A nanobody against an Epibacterium monooxygenase, mutation by mutation

The starting design is a nanobody that lies across helices and a neighbouring strand of its target, the antibiotic biosynthesis monooxygenase from Epibacterium ulvae. All structures and outcomes here are computed rather than measured, so every statement about binding is a prediction from a modelled interface.

Target sequence: MVKEAAIISLFPVEEFFGELLTLIESMLDKTRTFEGCEQACLMRSDDPAEVVIFTLWSSAEAYQTYVDWRIESGGLLTVQGMIEQDIKIKSYQVVA

Starting nanobody: QVQLVESGGGLVRTGGSLRLSCAASGSNVRMNLAKWYRQAPGLQREWIATINADGSVRYASSVEGRFTGSRENEETVYLYLNNLEPEDTAVYYCEVFVLSRLRSYWGQGTQVTVSS

Predicted structure:
């Protein structure tokens, strides 16, 4: 099956950067339990501040099921007070 | 209050084409992920396409090459159905993640019927 990769970018308010990382790390424990989740990496960049989540999925369908669940569960609302720009969400077909 | 209005369904012959639309209404609506699903009688709902905020589209393998998703703006997306087959008969739904709400909303669906 063709794999799917997803990138989520969060733009933290400086004072909450560390708290955001801790929260996302705990959320990824659940993410890793989903059917088809093959990898989850939590990444950061500074100047400007950005938190990036990379996930790898066995199929696009597995990813789409997961992201619907994450949104419906209210999980994204928990980060709302820690970020200062709109969340960016995009997925990609893995070709190599 | 966000409302999604789907339209463009109908009866078409095998080989025909349709354009479905999904339009959001309400104050400060900004679509992010816009997804198309379909459900045929007796089957589970099937994901068929996701239109990302930047307009790029991911497709289920079952429809790739025949269906095209597009984004007109932050309030309206389309699904072009080409080379339709009887197996494409289903109710088609849009699901939209709305940034101002950090929630997804579903339309009521539009029926597509493909006759042989």
């Amino acid at each position: 099956m063709v794999k799917e990769a997803a990138i989520i970018s969060l733009f933290p308010v400086e004072e909450f950067f560390g708290e955001l990382l801790t929260l996302i790390e705990s959320m990824l424990d659940k993410t890793r339990t989903f059917e088809g989740c093959e990898q989850a990496c939590l990444m950061r960049s500074d100047d400007p501040a950005e938190v990036v989540i990379f996930t790898l999925w066995s199929s696009a369908e597995a990813y789409q099921t997961y992201v619907d669940w994450r949104i419906e569960s209210g999980g994204l609302l928990t980060v709302q007070g820690m970020i200062e720009q709109d969340i960016k969400i995009k997925s990609y077909q893995v070709v190599a | 209050q966000v409302q999604l209005v789907e339209s463009g369904g109908g009866l078409v012959r095998t080989g025909g084409s349709l354009r479905l639309s999904c339009a959001a209404s309400g104050s400060n609506v900004r679509m992010n992920l816009a997804k198309w699903y379909r459900q045929a009688p007796g089957l589970q709902r099937e994901w068929i396409a996701t239109i990302n905020a930047d307009g790029s589209v991911r497709y289920a393998s079952s429809v790739e090459g025949r269906f095209t998703g597009s984004r007109e703006n932050e309030e309206t997306v389309y699904l072009y159905l080409n080379n339709l087959e009887p197996e494409d008969t289903a109710v088609y739904y849009c699901e939209v993640f709305v940034l101002s709400r950090l929630r997804s909303y579903w339309g009521q669906g539009t029926q597509v019927t493909v006759s042989s």

Residues are numbered sequentially along each chain, without an antibody numbering scheme. Every mutation is in the binder, and each variant is built on and compared with the current lead, the best design up to that point.

In the binder's first recognition loop, CDR1, Arg30 forms a salt bridge with target Asp86 and Leu33 rests on target Ile89. Lys35 hydrogen-bonds to target Gln64 and pairs with target Asp68. From the framework, Tyr37 also bonds to that aspartate, while Trp47 covers target Ala60, Glu61 and Gln64.

In CDR2, Thr50 bonds to target Gln64, Asn52 and Asp54 meet target Lys90, and Arg58 lies along target Ser91 to Gln93 while pairing with target Glu4. CDR3 brings the hydrophobic Phe97, Leu99 and Leu102 to the interface, and its Glu95 sits near the like charges of target Asp68 and Glu72.

What does Asp54Ala + Arg101Tyr + Ser104Thr do to this design? The modelled interface deteriorates sharply. Before the change, Asp54 has a salt bridge with target Lys90, while Arg101 and Ser104 only graze target Leu77 and Ile71, respectively. The variant cannot be placed reliably on the target, so its contacts are unknown. Alanine cannot keep the salt bridge, which may contribute, but the three effects cannot be separated.

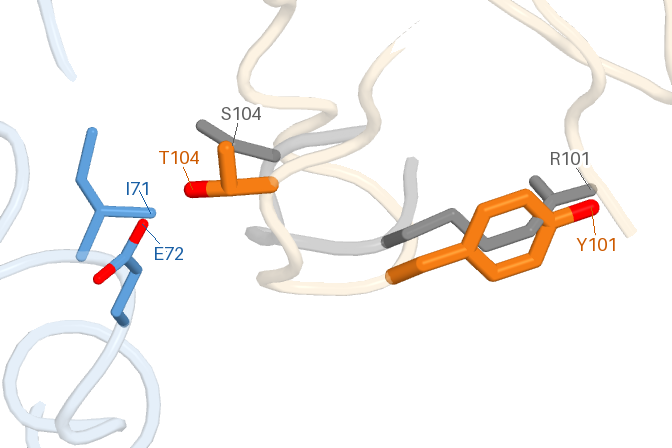
Ser104Thr and Arg101Tyr are overlaid on the earlier pose near target Ile71 and Glu72, with old side chains gray, new ones orange and target residues blue. These views use one predicted model apiece and draw its polar contacts as dashes; some don't hold up in repeat predictions, and the text doesn't count them.

How does Phe97Ile fare? The modelled interaction gets stronger, and this variant becomes the current lead. Phenylalanine spans target Ile71, Leu76 and Ile89, whereas isoleucine keeps only Ile71. Nearby, the backbone of binder Ser100 gains a hydrogen bond to target Gln80 and Leu102 settles against target Leu76, although Leu33, Asp54 and Leu99 each give up a packing contact. The smaller side chain may let CDR3 seat itself more comfortably.

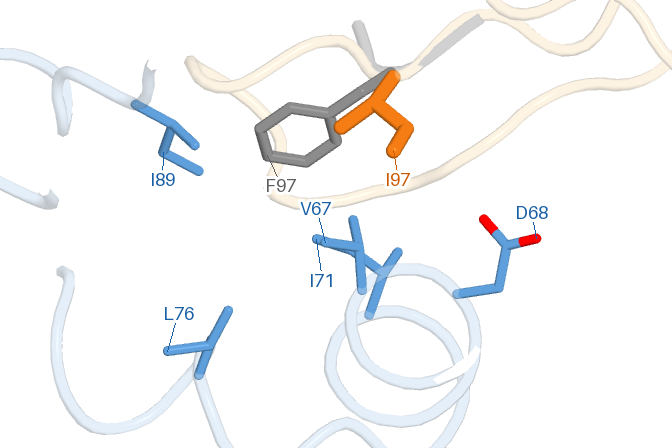
Phe97Ile is shown with target Val67, Asp68, Ile71, Leu76 and Ile89.

What follows from Arg101Gly, further along CDR3? The modelled interaction gets much weaker. Both residues merely brush target Leu77 and Gln80, so the contacts do not explain the loss. One possibility is that glycine's backbone freedom makes the loop's shape harder to hold.

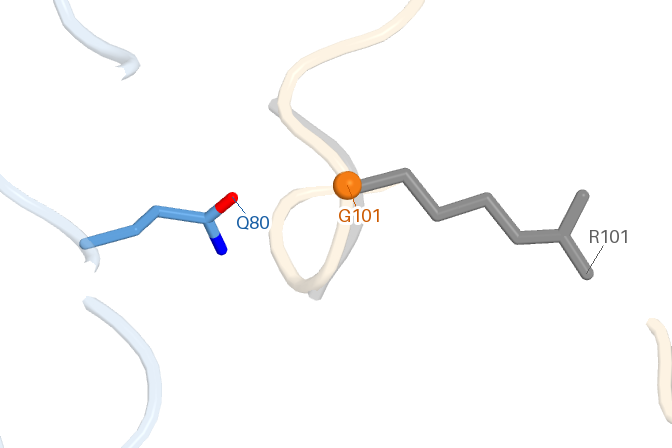
Arg101Gly is shown beside target Gln80.

What happens with Leu33Lys + Leu99Phe + Leu102Phe? The modelled interface deteriorates greatly. In the current lead, Leu33 lightly touches target Ile89, Leu99 rests against it, and Leu102 lies on target Leu76, Leu77 and Gln80. No dependable pose emerges for the variant. A new charge and two larger rings may suit this mostly hydrophobic patch poorly, but no single mutation can be blamed.

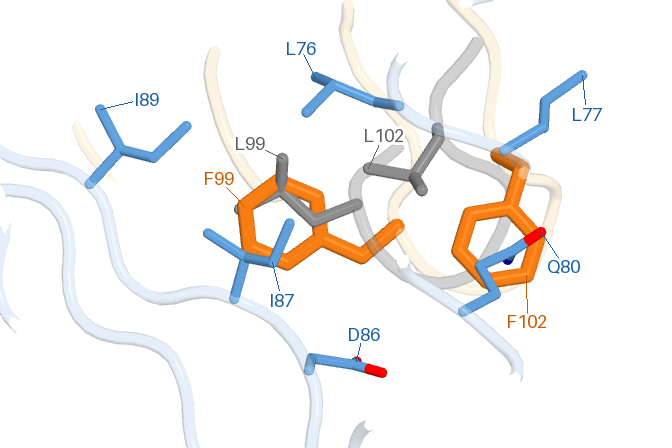
Leu102Phe and Leu99Phe are overlaid on the earlier pose near target Leu76, Leu77, Gln80, Asp86 and Ile89.

Where does Leu99Ala + Arg101Ser + Arg103Gln take the design? The modelled interface improves, and all three CDR3 mutations join the current lead. Ala99 gives up leucine's contact with target Ile89 and just reaches target Asp86, while Ser101 stays as peripheral as the arginine. Position 103 goes from grazing target Ile71 to resting on target Leu77.

Elsewhere, Asn32 gains a hydrogen bond to the backbone of target Ile87, Leu33 returns to target Ile89, and Tyr37 presses against target Asp68. Glu95 is no longer close to target Glu72, though Lys35 loses some contact with target Gln64. The benefit may come from this wider resettling, and it belongs to the set as a whole.

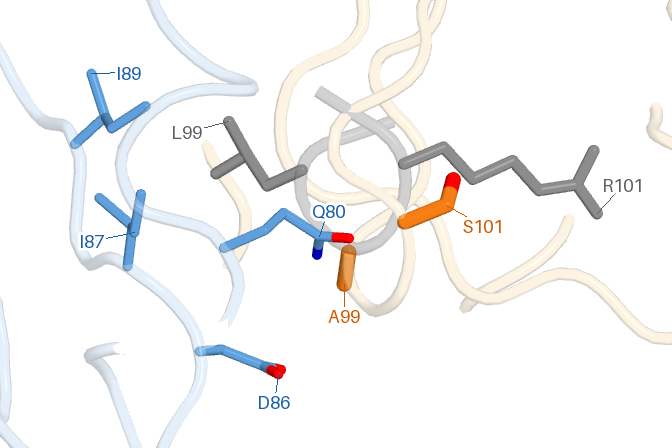
Leu99Ala and Arg101Ser are shown with target Gln80, Asp86, Ile87 and Ile89.

What is the effect of Lys35Arg in CDR1? The modelled interaction becomes far weaker. Arginine keeps both the hydrogen bond to target Gln64 and the salt bridge to target Asp68, and adds contact with target Val67. Nothing in these contacts accounts for the result. Its broader charged group may fit less well here, a reminder that keeping the charge does not guarantee keeping the fit.

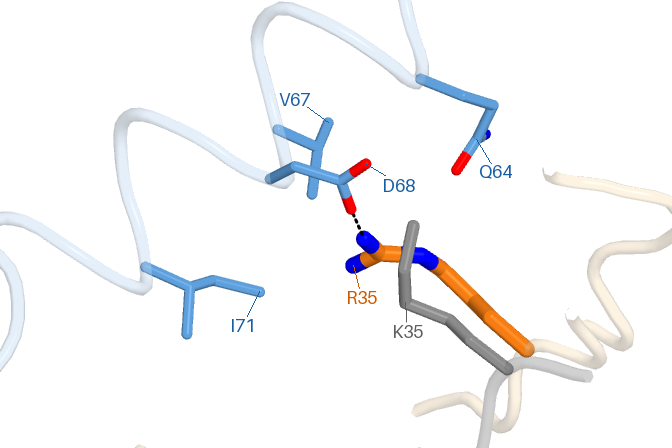
Lys35Arg is shown with target Gln64, Val67, Asp68 and Ile71.

How does the design respond to Ala99Lys? The modelled interaction gets weaker. Alanine scarcely reaches target Asp86, while lysine lies against it without forming a salt bridge. Confining a long, charged side chain probably costs more than this contact returns.

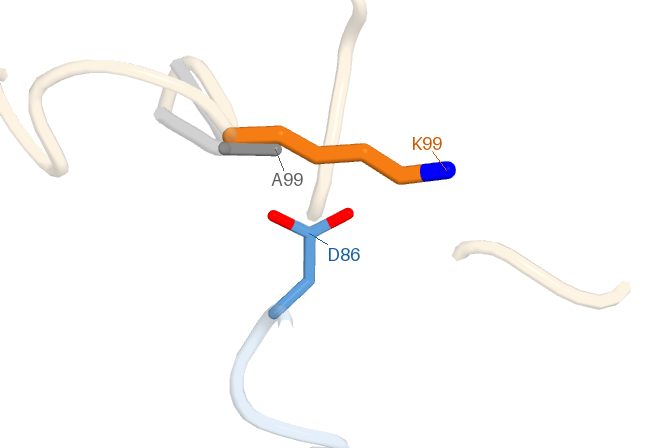
Ala99Lys is shown beside target Asp86.

What does Asn52Gln do in CDR2? The modelled interface improves, and Gln52 is carried into the current lead. Like asparagine, glutamine rests on target Lys90, but it also hydrogen-bonds to the backbone of target Ser91. Its extra methylene group plausibly brings the amide within reach of the strand.

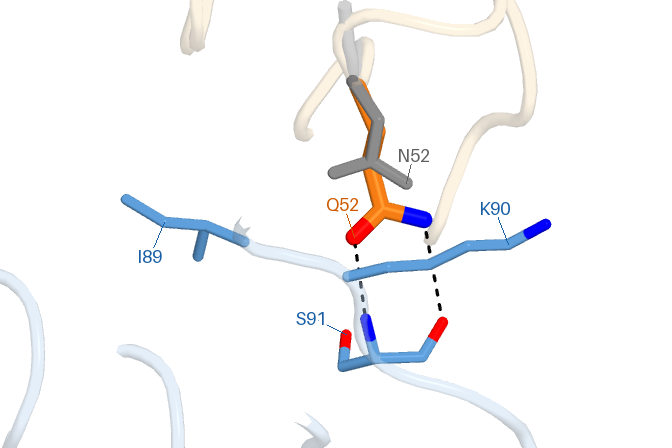
Asn52Gln is shown with target Ile89, Lys90 and Ser91.

What if Gln52Asn + Ile97Phe + Gln103Arg restores three starting residues? The modelled interface deteriorates. Position 52 loses its bond to target Ser91, Phe97 regains target Leu76 and Ile89, and position 103 stays on target Leu77. Lys35 recovers contact with target Gln64, but Glu95 again approaches target Glu72, Tyr37 loses its packing against target Asp68, and binder Ser61 loses its hydrogen bonds to target Glu61. The lost bonds and renewed repulsion may outweigh the added packing.

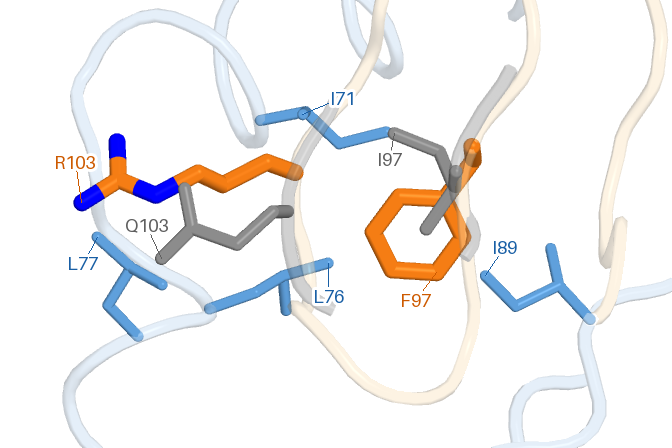
Ile97Phe and Gln103Arg are shown with target Ile71, Leu76, Leu77 and Ile89.

How does Ser101Thr compare? The modelled interaction is about as strong as before, and the current lead keeps serine. The backbone of Ser101 now bonds to target Gln80, whereas threonine only skims target Leu77 and Gln80. That particular bond therefore seems to contribute little.

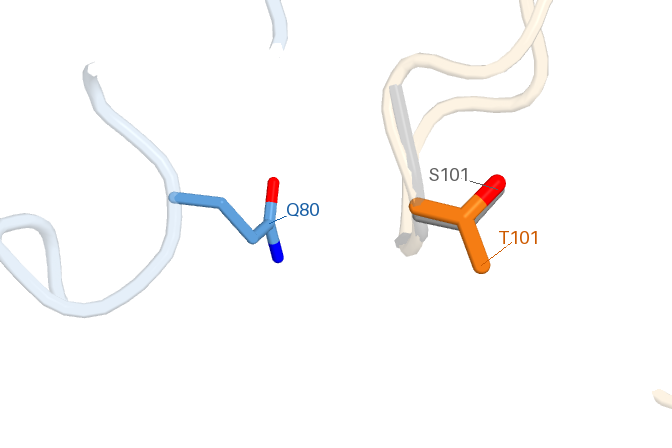
Ser101Thr is shown beside target Gln80.

What comes of Leu33Tyr? The modelled interaction weakens. Tyrosine keeps leucine's contact with target Ile89 and adds a hydrogen bond to its backbone, but neighbouring binder Asn32 loses its bond to target Ile87. The larger ring may gain its own bond at the expense of how CDR1 sits.

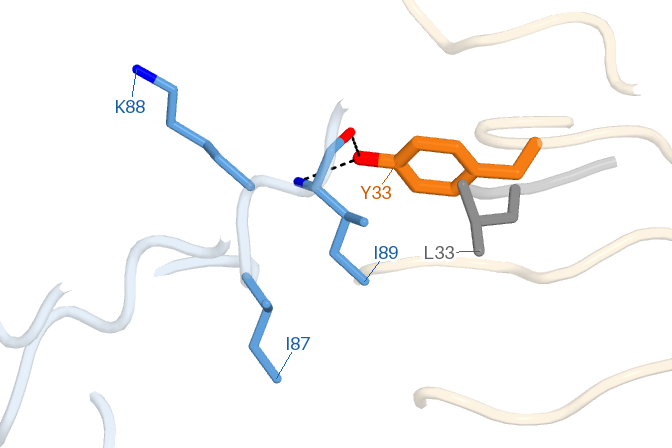
Leu33Tyr is shown with target Ile87, Lys88 and Ile89.

What does Leu33Pro + Lys35Asn + Ser100Leu produce? The modelled interface deteriorates severely. Pro33 retains only a light touch on target Ile89, and Asn35 loses lysine's hydrogen bond to target Gln64 and salt bridge to target Asp68. Position 100 goes from brushing target Gln80 to lying on target Ile83 and Gln85. The whole pose shifts, with Arg58 losing contact with target Ser91 and Tyr92, and Gln103 with target Leu77. Loss of the CDR1 anchors is a plausible cause, though this variant does not isolate it.

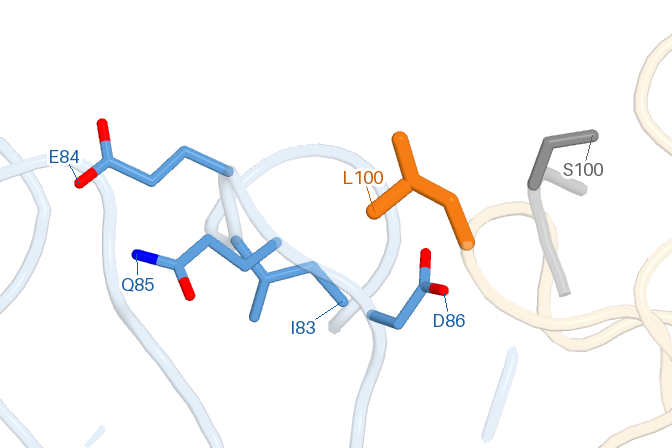
Ser100Leu is shown with target Ile83, Glu84, Gln85 and Asp86.

What happens with Gln103Met? The modelled interface is essentially unchanged, and glutamine stays. Both side chains rest on target Leu77, which suggests that this contact depends on reach more than on the amide group.

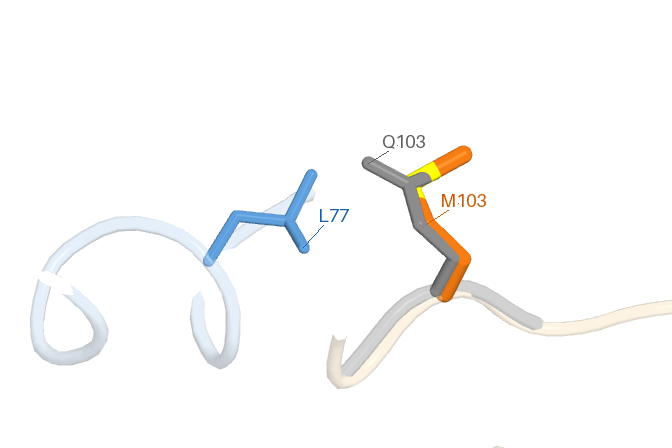
Gln103Met is shown beside target Leu77.

How does Asp54Ser fare? The modelled interaction gets weaker. Aspartate lies against target Lys90 and forms a salt bridge with it, while the short, neutral serine hardly meets it. Gln52 gains a further bond to target Ser91, and Ser101 loses its bond to target Gln80. The missing charge pair is the likeliest explanation, consistent with the earlier variant containing Asp54Ala.

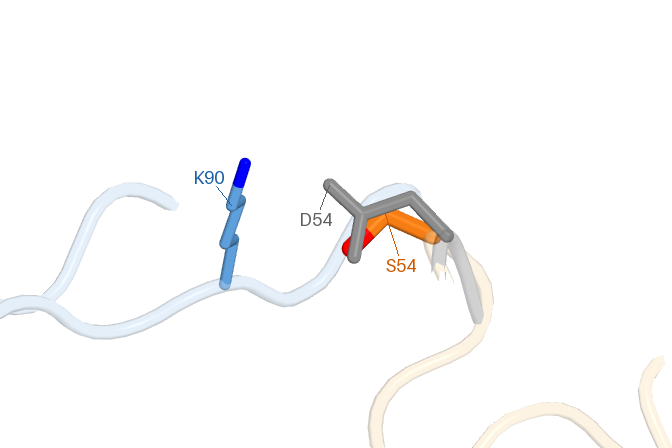
Asp54Ser is shown beside target Lys90.

What is the effect of Arg30Asn + Arg58Tyr + Leu102Tyr? The modelled interaction gets much weaker. The salt bridges to target Asp86 and Glu4 both disappear, and Asn30 finds no lasting partner. Tyr58 lies on target Glu4, Tyr63 and Ser91 and bonds to target Gln64, while Tyr102 replaces leucine's glancing contacts with packing against target Leu76 and Ile89. Asn32 and Leu33 also lose their holds on target Ile87 and Ile89. The new aromatic contacts apparently cannot make up for these combined losses.

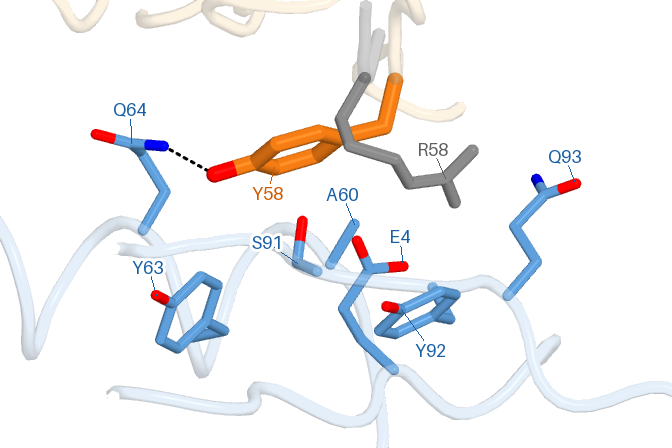
Arg58Tyr is shown with target Glu4, Tyr63, Gln64, Ser91, Tyr92 and Gln93.

Where does Asn32Trp + Ser56Tyr + Arg58Asn leave the design? The modelled interface deteriorates by a wide margin. Trp32 keeps the bond to the backbone of target Ile87 and adds packing there and on target Ile89. Position 56 remains marginal, grazing target Ser91 instead of Lys90. Asn58 bonds to target Ser91 but lacks arginine's broad contact and its salt bridge to target Glu4.

New contacts elsewhere with target Leu77, Gln80 and Gln93 come alongside losses at binder Leu33, Tyr37 and Gln52. Both variants that replace Arg58 fare very poorly, which suggests that it matters, although neither changes it alone.

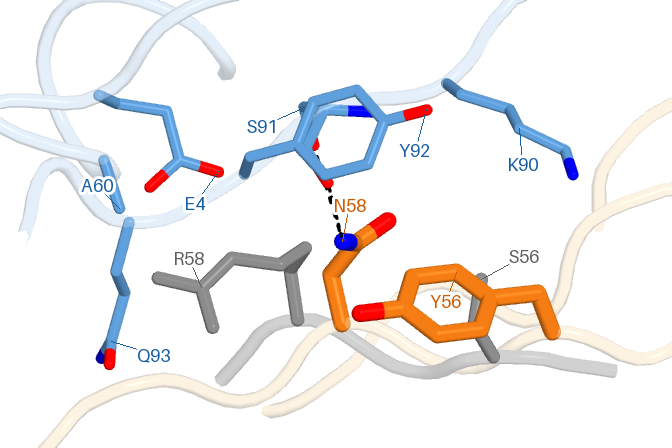
Arg58Asn and Ser56Tyr are shown with target Glu4, Lys90, Ser91, Tyr92 and Gln93.

What does Leu102Ser do? The modelled interaction holds roughly level, and the current lead keeps leucine. Here Leu102 only skirts target Leu76, Leu77, Val79, Ile83 and Ile87. Serine sits against target Leu76 and Gln80 and hydrogen-bonds to the latter, while Ser101 loses its own bond to that glutamine. The exchange appears to be about even.

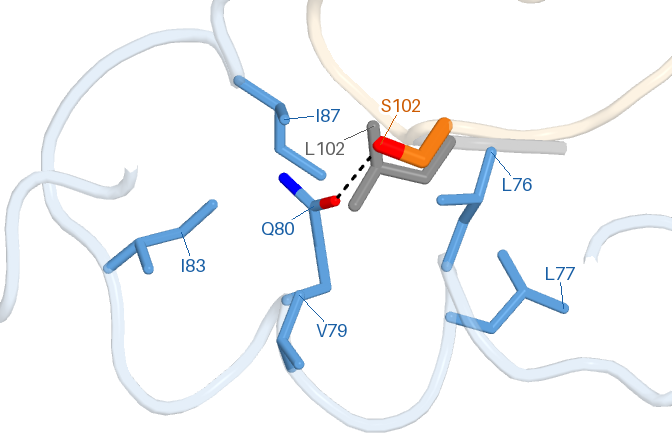
Leu102Ser is shown with target Leu76, Leu77, Val79, Gln80, Ile83 and Ile87.

The best design overall carries Asn52Gln + Phe97Ile + Leu99Ala + Arg101Ser + Arg103Gln. Its modelled interaction is far stronger than that of the starting design, and its interface is predicted with confidence.

Final nanobody: QVQLVESGGGLVRTGGSLRLSCAASGSNVRMNLAKWYRQAPGLQREWIATIQADGSVRYASSVEGRFTGSRENEETVYLYLNNLEPEDTAVYYCEVIVASSLQSYWGQGTQVTVSS

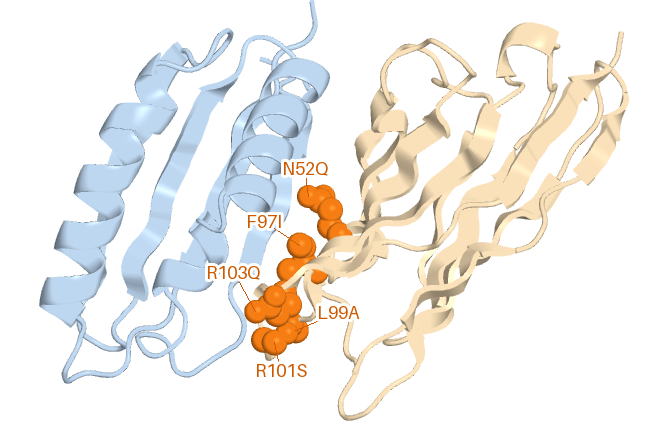
The whole final complex is shown with the target pale blue, the binder pale orange and side chains that differ from the start as orange spheres.

The predictions favor a binder that meets this target's scattered charges with opposite ones. Binder Arg30, Lys35, Arg45, Asp54 and Arg58 pair with target Asp86, Asp68, Glu72, Lys90 and Glu4, respectively. Single mutations support lysine at 35 and aspartate at 54. The evidence for Arg30 and Arg58 comes only from combined changes, and Arg45 is untested, as are the helix contacts of binder Tyr37, Trp47, Thr50 and Ser61.

Along the target's strand and adjoining loop, the predictions favor hydrogen bonds to the backbone from Gln52 and Asn32, with leucine at binder position 33 against target Ile89. In CDR3 they favor modest bulk: isoleucine at 97 against target Ile71, a small residue at 99, serine or threonine at 101, and glutamine or methionine at 103 against target Leu77. Position 102 accepts either leucine or serine.

The changes to avoid in the binder, on these predictions, are glycine at 101, arginine at 35, tyrosine at 33, lysine at 99, and combinations that give up salt bridges while adding bulky side chains.